# A nanobody against an FeS cluster biogenesis domain

A tyrosine at the end of a strand marks this site on an FeS cluster biogenesis domain-containing protein from Bacillaceae. Nearby lie two phenylalanines and an acidic helical stretch bearing a tryptophan.

Target: MKLEISQEAAQWYKEELELQANQSLRLFVRYGGVGGLQPGFSLAVKPEQPKEPLTQTSKEEITFYIEEEDSWYFDGHDLTVKYDASLDEPSFDYNETA

Starting nanobody: QVQLQESGGGLVQAGGSLRLSCAASGSGYRVYLTGWYRQAPGKEREFVAGISSRDDIDYADSVKGRFTISRDNDTVYLQMNSLKPEDTAVYYCAAVFIGYSDSRKYPHYWGQGTQVTVSS

Structure prediction before any mutation:
Amino acid sequence: MKLEISQEAAQWYKEELELQANQSLRLFVRYGGVGGLQPGFSLAVKPEQPKEPLTQTSKEEITFYIEEEDSWYFDGHDLTVKYDASLDEPSFDYNETA
Amino acid sequence: QVQLQESGGGLVQAGGSLRLSCAASGSGYRVYLTGWYRQAPGKEREFVAGISSRDDIDYADSVKGRFTISRDNDTVYLQMNSLKPEDTAVYYCAAVFIGYSDSRKYPHYWGQGTQVTVSS
Repeated sequence: MKLEISQEAAQWYKEELELQANQSLRLFVRYGGVGGLQPGFSLAVKPEQPKEPLTQTSKEEITFYIEEEDSWYFDGHDLTVKYDASLDEPSFDYNETA
Repeated sequence: QVQLQESGGGLVQAGGSLRLSCAASGSGYRVYLTGWYRQAPGKEREFVAGISSRDDIDYADSVKGRFTISRDNDTVYLQMNSLKPEDTAVYYCAAVFIGYSDSRKYPHYWGQGTQVTVSS
């Protein structure tokens, strides 16, 4: 499973959450929400140090990562985090791993 | 094998309170996510509240400020205050488990449901 984030999305999170250089942002699975890959679940984000990262990437001096305990959610998909300029917010694109 | 046991439903007058419990157990597994859903007659099942093993909490907008989810070891509680007739539904506990030695094992279970009835 691969995690990618655009520079624009990373900048949005850095500003919105007032992140400092070298902080880590976890993408994690929760019950509820809309627009998730699996029905009844969605992704959320929070500042948190990694414990056992499945995958990670760095942009704008922030580490974005997914933990091993969330791997079941992605079920053969990769995640690309983009910026949606029309909504002025990040968006999650789930793409099947080739 | 894993098990979920709900309890605490019943009949209450509007403005009253109830506390639901969801006890989860399973040999070789830990609870990763627990959630409460509800289904009123003729409606779709809807999310109410969720809590993770790291105590990340989420609520549906319709219950924020009135309901509180909490966790004590393997038991998750839903404290429901200021109940309204529209809260009348069957409340279901759901949980995702994860294997201690194999994190690729993540059984997802639903409870049998407990009836909550709020009279006006």

Structures and binding changes alike come from a model's predictions, with nothing measured. Numbering is sequential along each chain, without an antibody scheme. Every replacement is in the binder and is judged against the running best, initially the starting nanobody.

## Around target Tyr31 and the acidic helix

Trial 1. Does binding survive p.Thr34Leu intact?

Prediction: No, it weakens greatly. Thr34 in CDR1 only grazes target Tyr31, and with leucine the model finds no reliable pose. The larger side chain may fit poorly among its present neighbours.

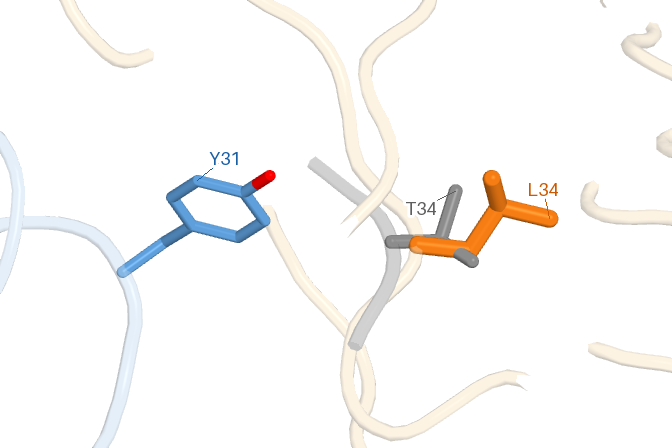
p.Thr34Leu overlaid on the earlier pose near target Tyr31, with the old side chain gray, the new one orange and target residues blue. The close-ups each come from a single predicted structure, whose polar contacts are dashed; only those that persist from model to model count as bonds in the text.

Trial 2. Is p.Tyr32Asn deleterious to binding?

Prediction: No, it is about neutral. Tyr32 in CDR1 hydrogen-bonds to target Arg26 and Asp70 and lies against Glu69 and Trp72. Asparagine trades all this for a hydrogen bond to the Glu69 backbone. Meanwhile, binder Ser53 bonds to target Glu69 and binder Tyr106 reaches target Gln38 and Phe41, perhaps compensating. The running best stays.

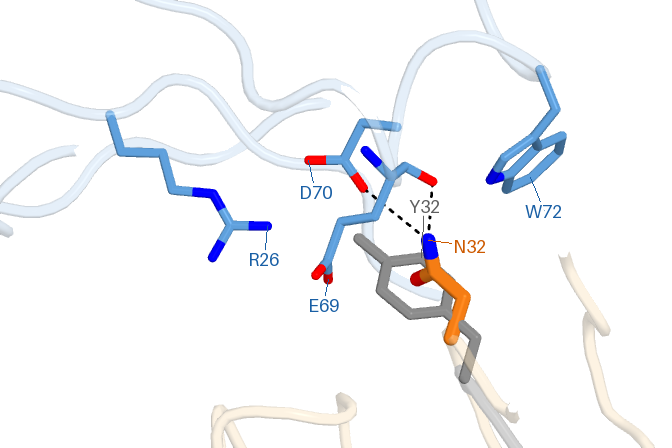
p.Tyr32Asn with target Arg26, Glu69, Asp70 and Trp72.

Trial 3. What does p.Arg104Ser do to affinity?

Prediction: Affinity decreases sharply. Arg104 in CDR3 has no lasting contact with the target, yet serine leaves the placement uncertain. The contacts do not explain this.

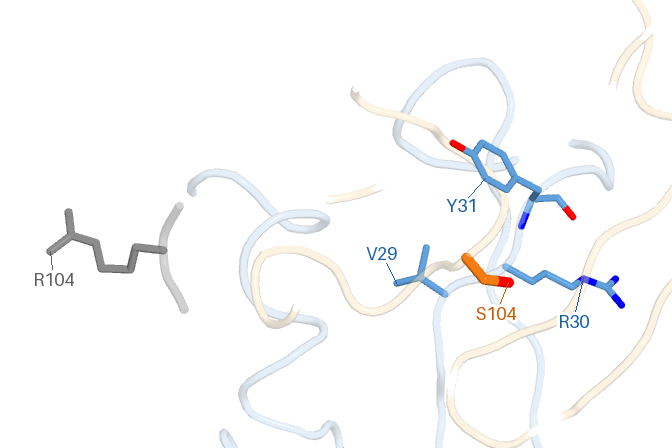
p.Arg104Ser overlaid on the earlier pose near target Val29, Arg30 and Tyr31.

Trial 4. Does binding survive p.Arg30Lys intact?

Prediction: No, it weakens. Binder Arg30 in CDR1 forms a salt bridge with target Glu69, while the lysine variant has no dependable pose. Both are positive, so arginine's reach and forked hydrogen-bonding tip probably matter too.

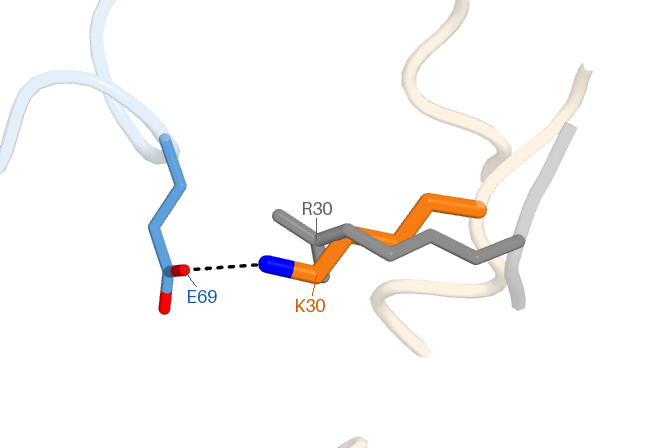
p.Arg30Lys with target Glu69.

Trial 5. Is p.Tyr32His + p.Thr34Leu + p.Ser53Asn deleterious to binding?

Prediction: No; it is advantageous, and all three carry forward. His32 gives up tyrosine's bond to target Arg26 but rests against Glu69, Asp70 and Trp72, hydrogen-bonding to the last two. In CDR2, Asn53 bonds to target Glu69, where serine had no steady partner. Leu34, like threonine, just brushes target Tyr31.

A polar ring and an amide plausibly suit the acidic helix, but no single replacement can take the credit. Leu34 fares badly alone, so its effect appears to depend on context.

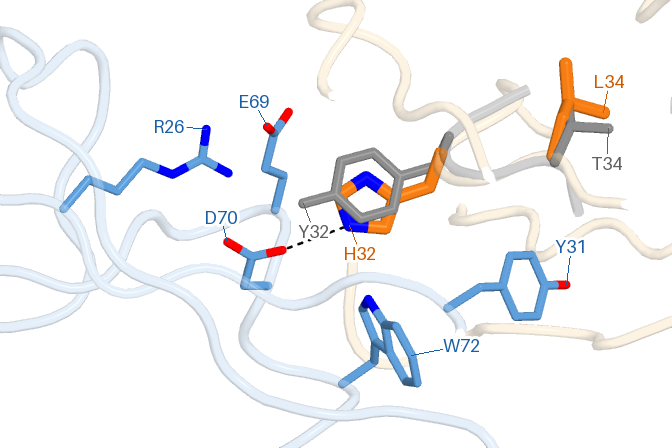
p.Tyr32His and p.Thr34Leu with target Arg26, Tyr31, Glu69, Asp70 and Trp72.

## CDR2 and CDR3 beside the aromatic surface

Trial 6. How does p.Ser52Thr affect affinity?

Prediction: Affinity increases greatly, making this the running best. Ser52 in CDR2 has no steady contact, whereas threonine packs against target Phe28, and binder Leu33 now reaches target Val29. The extra methyl group probably fills a small gap beside the aromatic ring while the hydroxyl is retained.

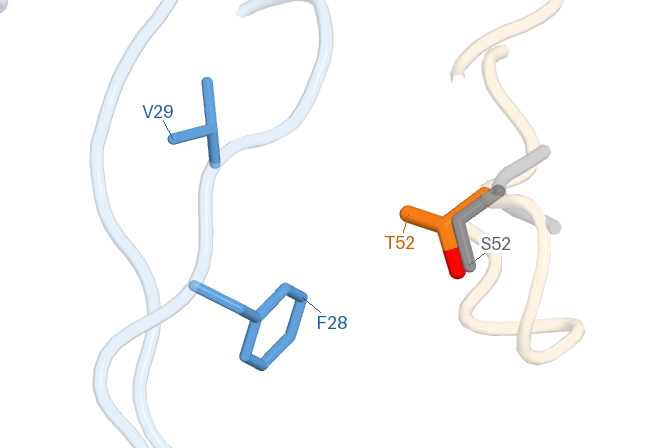
p.Ser52Thr with target Phe28 and Val29.

Trial 7. Does binding survive p.Arg104Ser on this running best?

Prediction: No, it weakens greatly. Arg104 still lacks a steady partner on the target, and serine again yields no trustworthy pose. The same result in two backgrounds suggests an indirect role, perhaps in shaping CDR3.

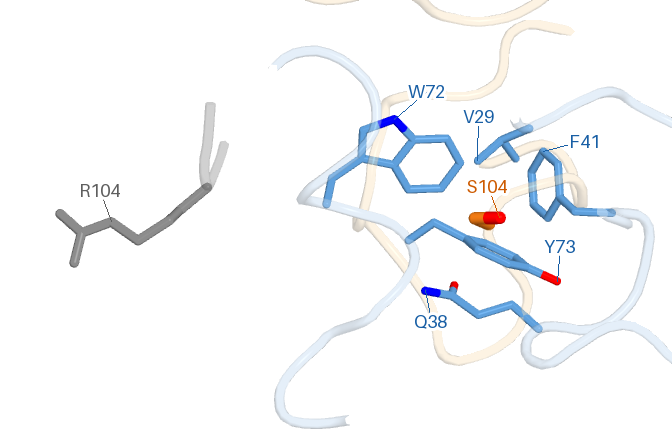
p.Arg104Ser overlaid on the earlier pose near target Val29, Gln38, Phe41, Trp72 and Tyr73.

Trial 8. Is p.Ile57Thr + p.Arg104Ser + p.Lys105Ser deleterious to binding?

Prediction: Yes, severely. Neither Ile57 in CDR2 nor the two basic CDR3 residues hold a steady target contact, yet the variant cannot be placed reliably. Since p.Arg104Ser is damaging by itself, this trial says little about the other two.

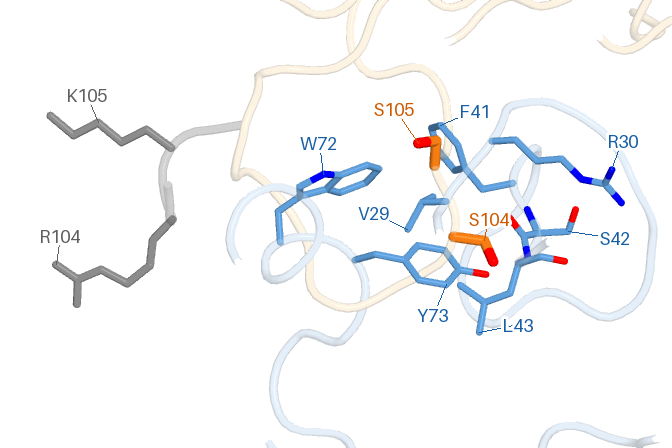
p.Arg104Ser and p.Lys105Ser overlaid on the earlier pose near target Arg30, Phe41, Trp72 and Tyr73.

Trial 9. What is the effect of p.Tyr106His on affinity?

Prediction: Affinity falls steeply. Tyr106 in CDR3 leans on target Trp72, and with histidine no convincing complex emerges. The smaller, more polar ring may cover the tryptophan less well.

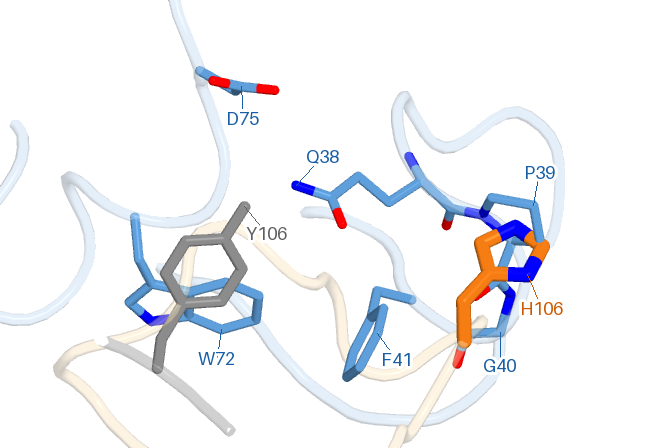
p.Tyr106His overlaid on the earlier pose near target Gln38, Phe41 and Trp72.

Trial 10. Does binding survive p.Lys105Ser intact?

Prediction: No, it is far weaker. Lys105 makes no persistent target contact, but serine leaves the pose in doubt. Loop shape or overall attraction to an acidic target could be involved; the contacts offer no answer.

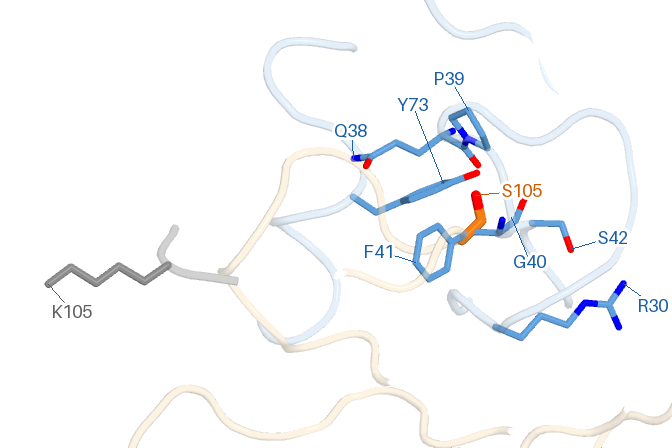
p.Lys105Ser overlaid on the earlier pose near target Gln38, Gly40, Phe41 and Tyr73.

## The charged patch and its surroundings

Trial 11. Is p.Asn53Asp + p.Arg54Trp + p.Val96Pro deleterious to binding?

Prediction: Yes, strongly, and no reliable pose remains. In the running best, Asn53 bonds to target Glu69. Arg54 in CDR2 forms salt bridges with target Glu48, Glu67 and Glu69, despite the like charges of target Arg26 and Lys51 nearby. Val96 in CDR3 sits against target Phe41 and Trp72, with a backbone hydrogen bond to Tyr31.

Aspartate brings negative charge toward a glutamate, tryptophan cannot form salt bridges, and proline constrains the backbone and lacks its NH. Any of these could be responsible.

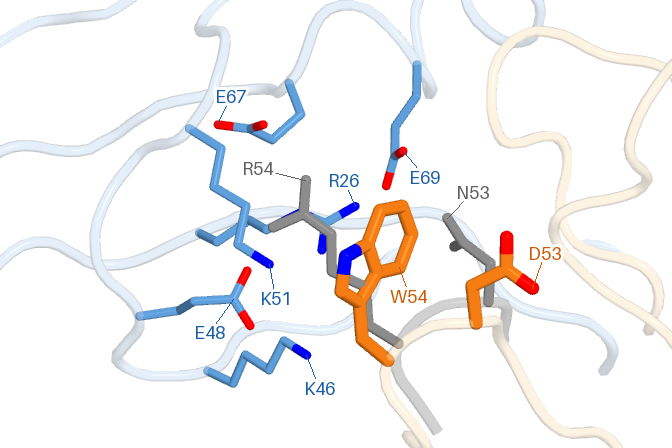
p.Asn53Asp and p.Arg54Trp overlaid on the earlier pose near target Arg26, Glu48, Lys51, Glu67 and Glu69.

Trial 12. How does affinity respond to p.Ile57Thr?

Prediction: Affinity decreases greatly. Neither side chain steadily touches the target, but the pose shifts: binder Leu33 loses target Val29, and binder Ile98 loses target Glu69. Isoleucine may support CDR2 from within the nanobody, a job the smaller, polar threonine would do less well.

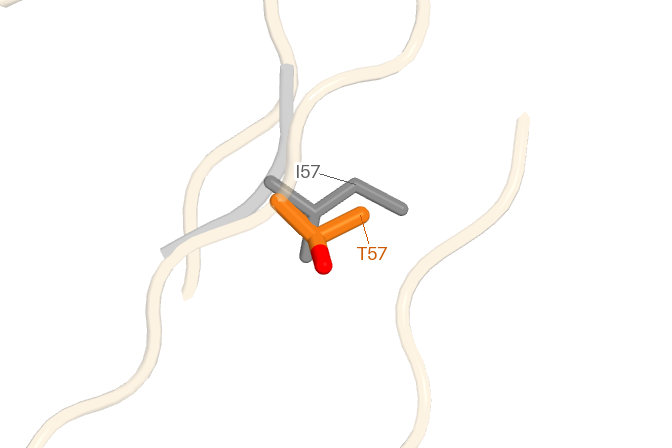
p.Ile57Thr with the old binder overlaid on the new pose and no target residue close enough to draw.

Trial 13. Does binding survive p.Gly35Asp intact?

Prediction: No, it weakens drastically. Gly35 in CDR1 makes glancing contact with target Tyr31, and aspartate gives no credible pose. The absence of a side chain probably leaves room for that ring, which a carboxylate would crowd.

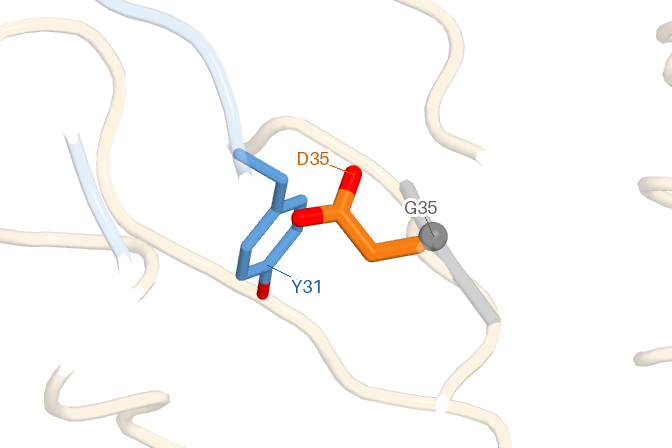
p.Gly35Asp overlaid on the earlier pose near target Tyr31.

## CDR3 and the helix

Trial 14. Is p.Pro107Ser deleterious to binding?

Prediction: No; it is advantageous and becomes the running best. Neither proline nor serine at this CDR3 position steadily contacts the target. Elsewhere, binder Ser103 settles against target Glu69 and binder Tyr106 bonds to target Gln38. Two hydrogen bonds disappear, from binder His32 to the target Glu69 backbone and from the binder Val96 backbone to target Tyr31. Removing proline's constraint may let the loop sit more comfortably.

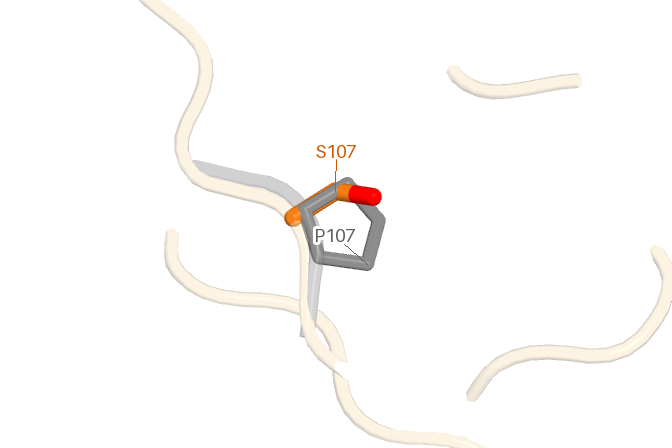
p.Pro107Ser, with no target residue close enough to draw.

Trial 15. What does p.Gly50Ala + p.Asn53Tyr + p.Ile98Val do to affinity?

Prediction: Affinity decreases sharply, and the pose becomes uncertain. Beforehand, Gly50 in CDR2 skims target Tyr31, Asn53 bonds to target Glu69, and Ile98 in CDR3 lies against target Glu69 and Trp72. Added bulk at the first two positions could crowd the interface, and valine could leave a gap, but their effects cannot be separated.

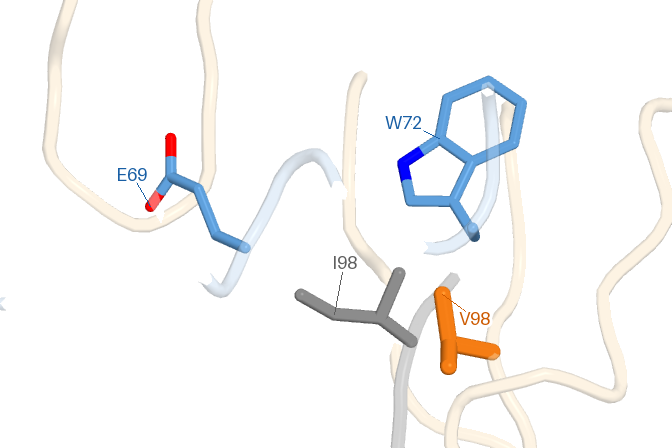
p.Ile98Val with target Glu69 and Trp72.

Trial 16. Does binding survive p.Ser103Pro intact?

Prediction: Yes, essentially intact. Proline rests against target Glu68 and Glu69 just as serine does, suggesting that this CDR3 position needs no hydroxyl. Binder His32 regains its bond to the target Glu69 backbone, while binder Tyr106 loses its bond to target Gln38. The running best keeps serine.

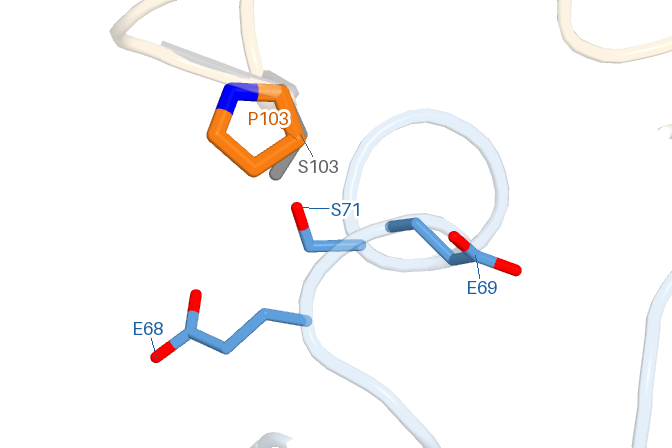
p.Ser103Pro with target Glu68, Glu69 and Ser71.

## The whole interface

The overall best comes from trial 14 and carries p.Tyr32His + p.Thr34Leu + p.Ser52Thr + p.Ser53Asn + p.Pro107Ser. It is predicted to bind far better than the start, with a confidently modelled interface.

Final nanobody: QVQLQESGGGLVQAGGSLRLSCAASGSGYRVHLLGWYRQAPGKEREFVAGITNRDDIDYADSVKGRFTISRDNDTVYLQMNSLKPEDTAVYYCAAVFIGYSDSRKYSHYWGQGTQVTVSS

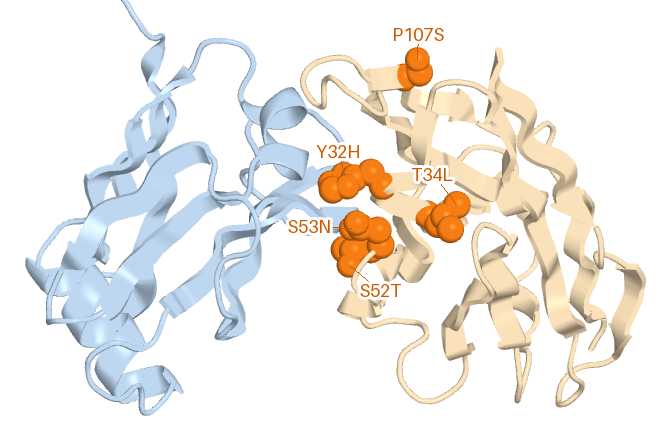
The final complex, with the target pale blue, the binder pale orange and side chains that differ from the start as orange spheres.

The predictions favor hydrophobic and aromatic cover for target Tyr31, Phe41 and Trp72. Binder Leu33 touches all three, framework Tyr37 and Phe47 join His108 around target Tyr31, and Val96, Ile98 and Tyr106 meet target Trp72. Of these, only Tyr106 is tested alone, and it is preferred over histidine. Beside target Phe28, threonine is favored over serine at binder position 52.

For the target's acidic patch, the favored design offers Arg30 and Arg54 for salt bridges and His32 and Asn53 for hydrogen bonds. Binder Asp56 and Asp58, never varied, pair with target Lys46 and Arg30 respectively.

Within the binder, the predictions favor serine over proline at 107 and accept either at 103. They argue against lysine at 30, aspartate at 35, and Leu34 without its companion replacements. They also favor keeping Ile57, Arg104 and Lys105, even though none steadily touches the target.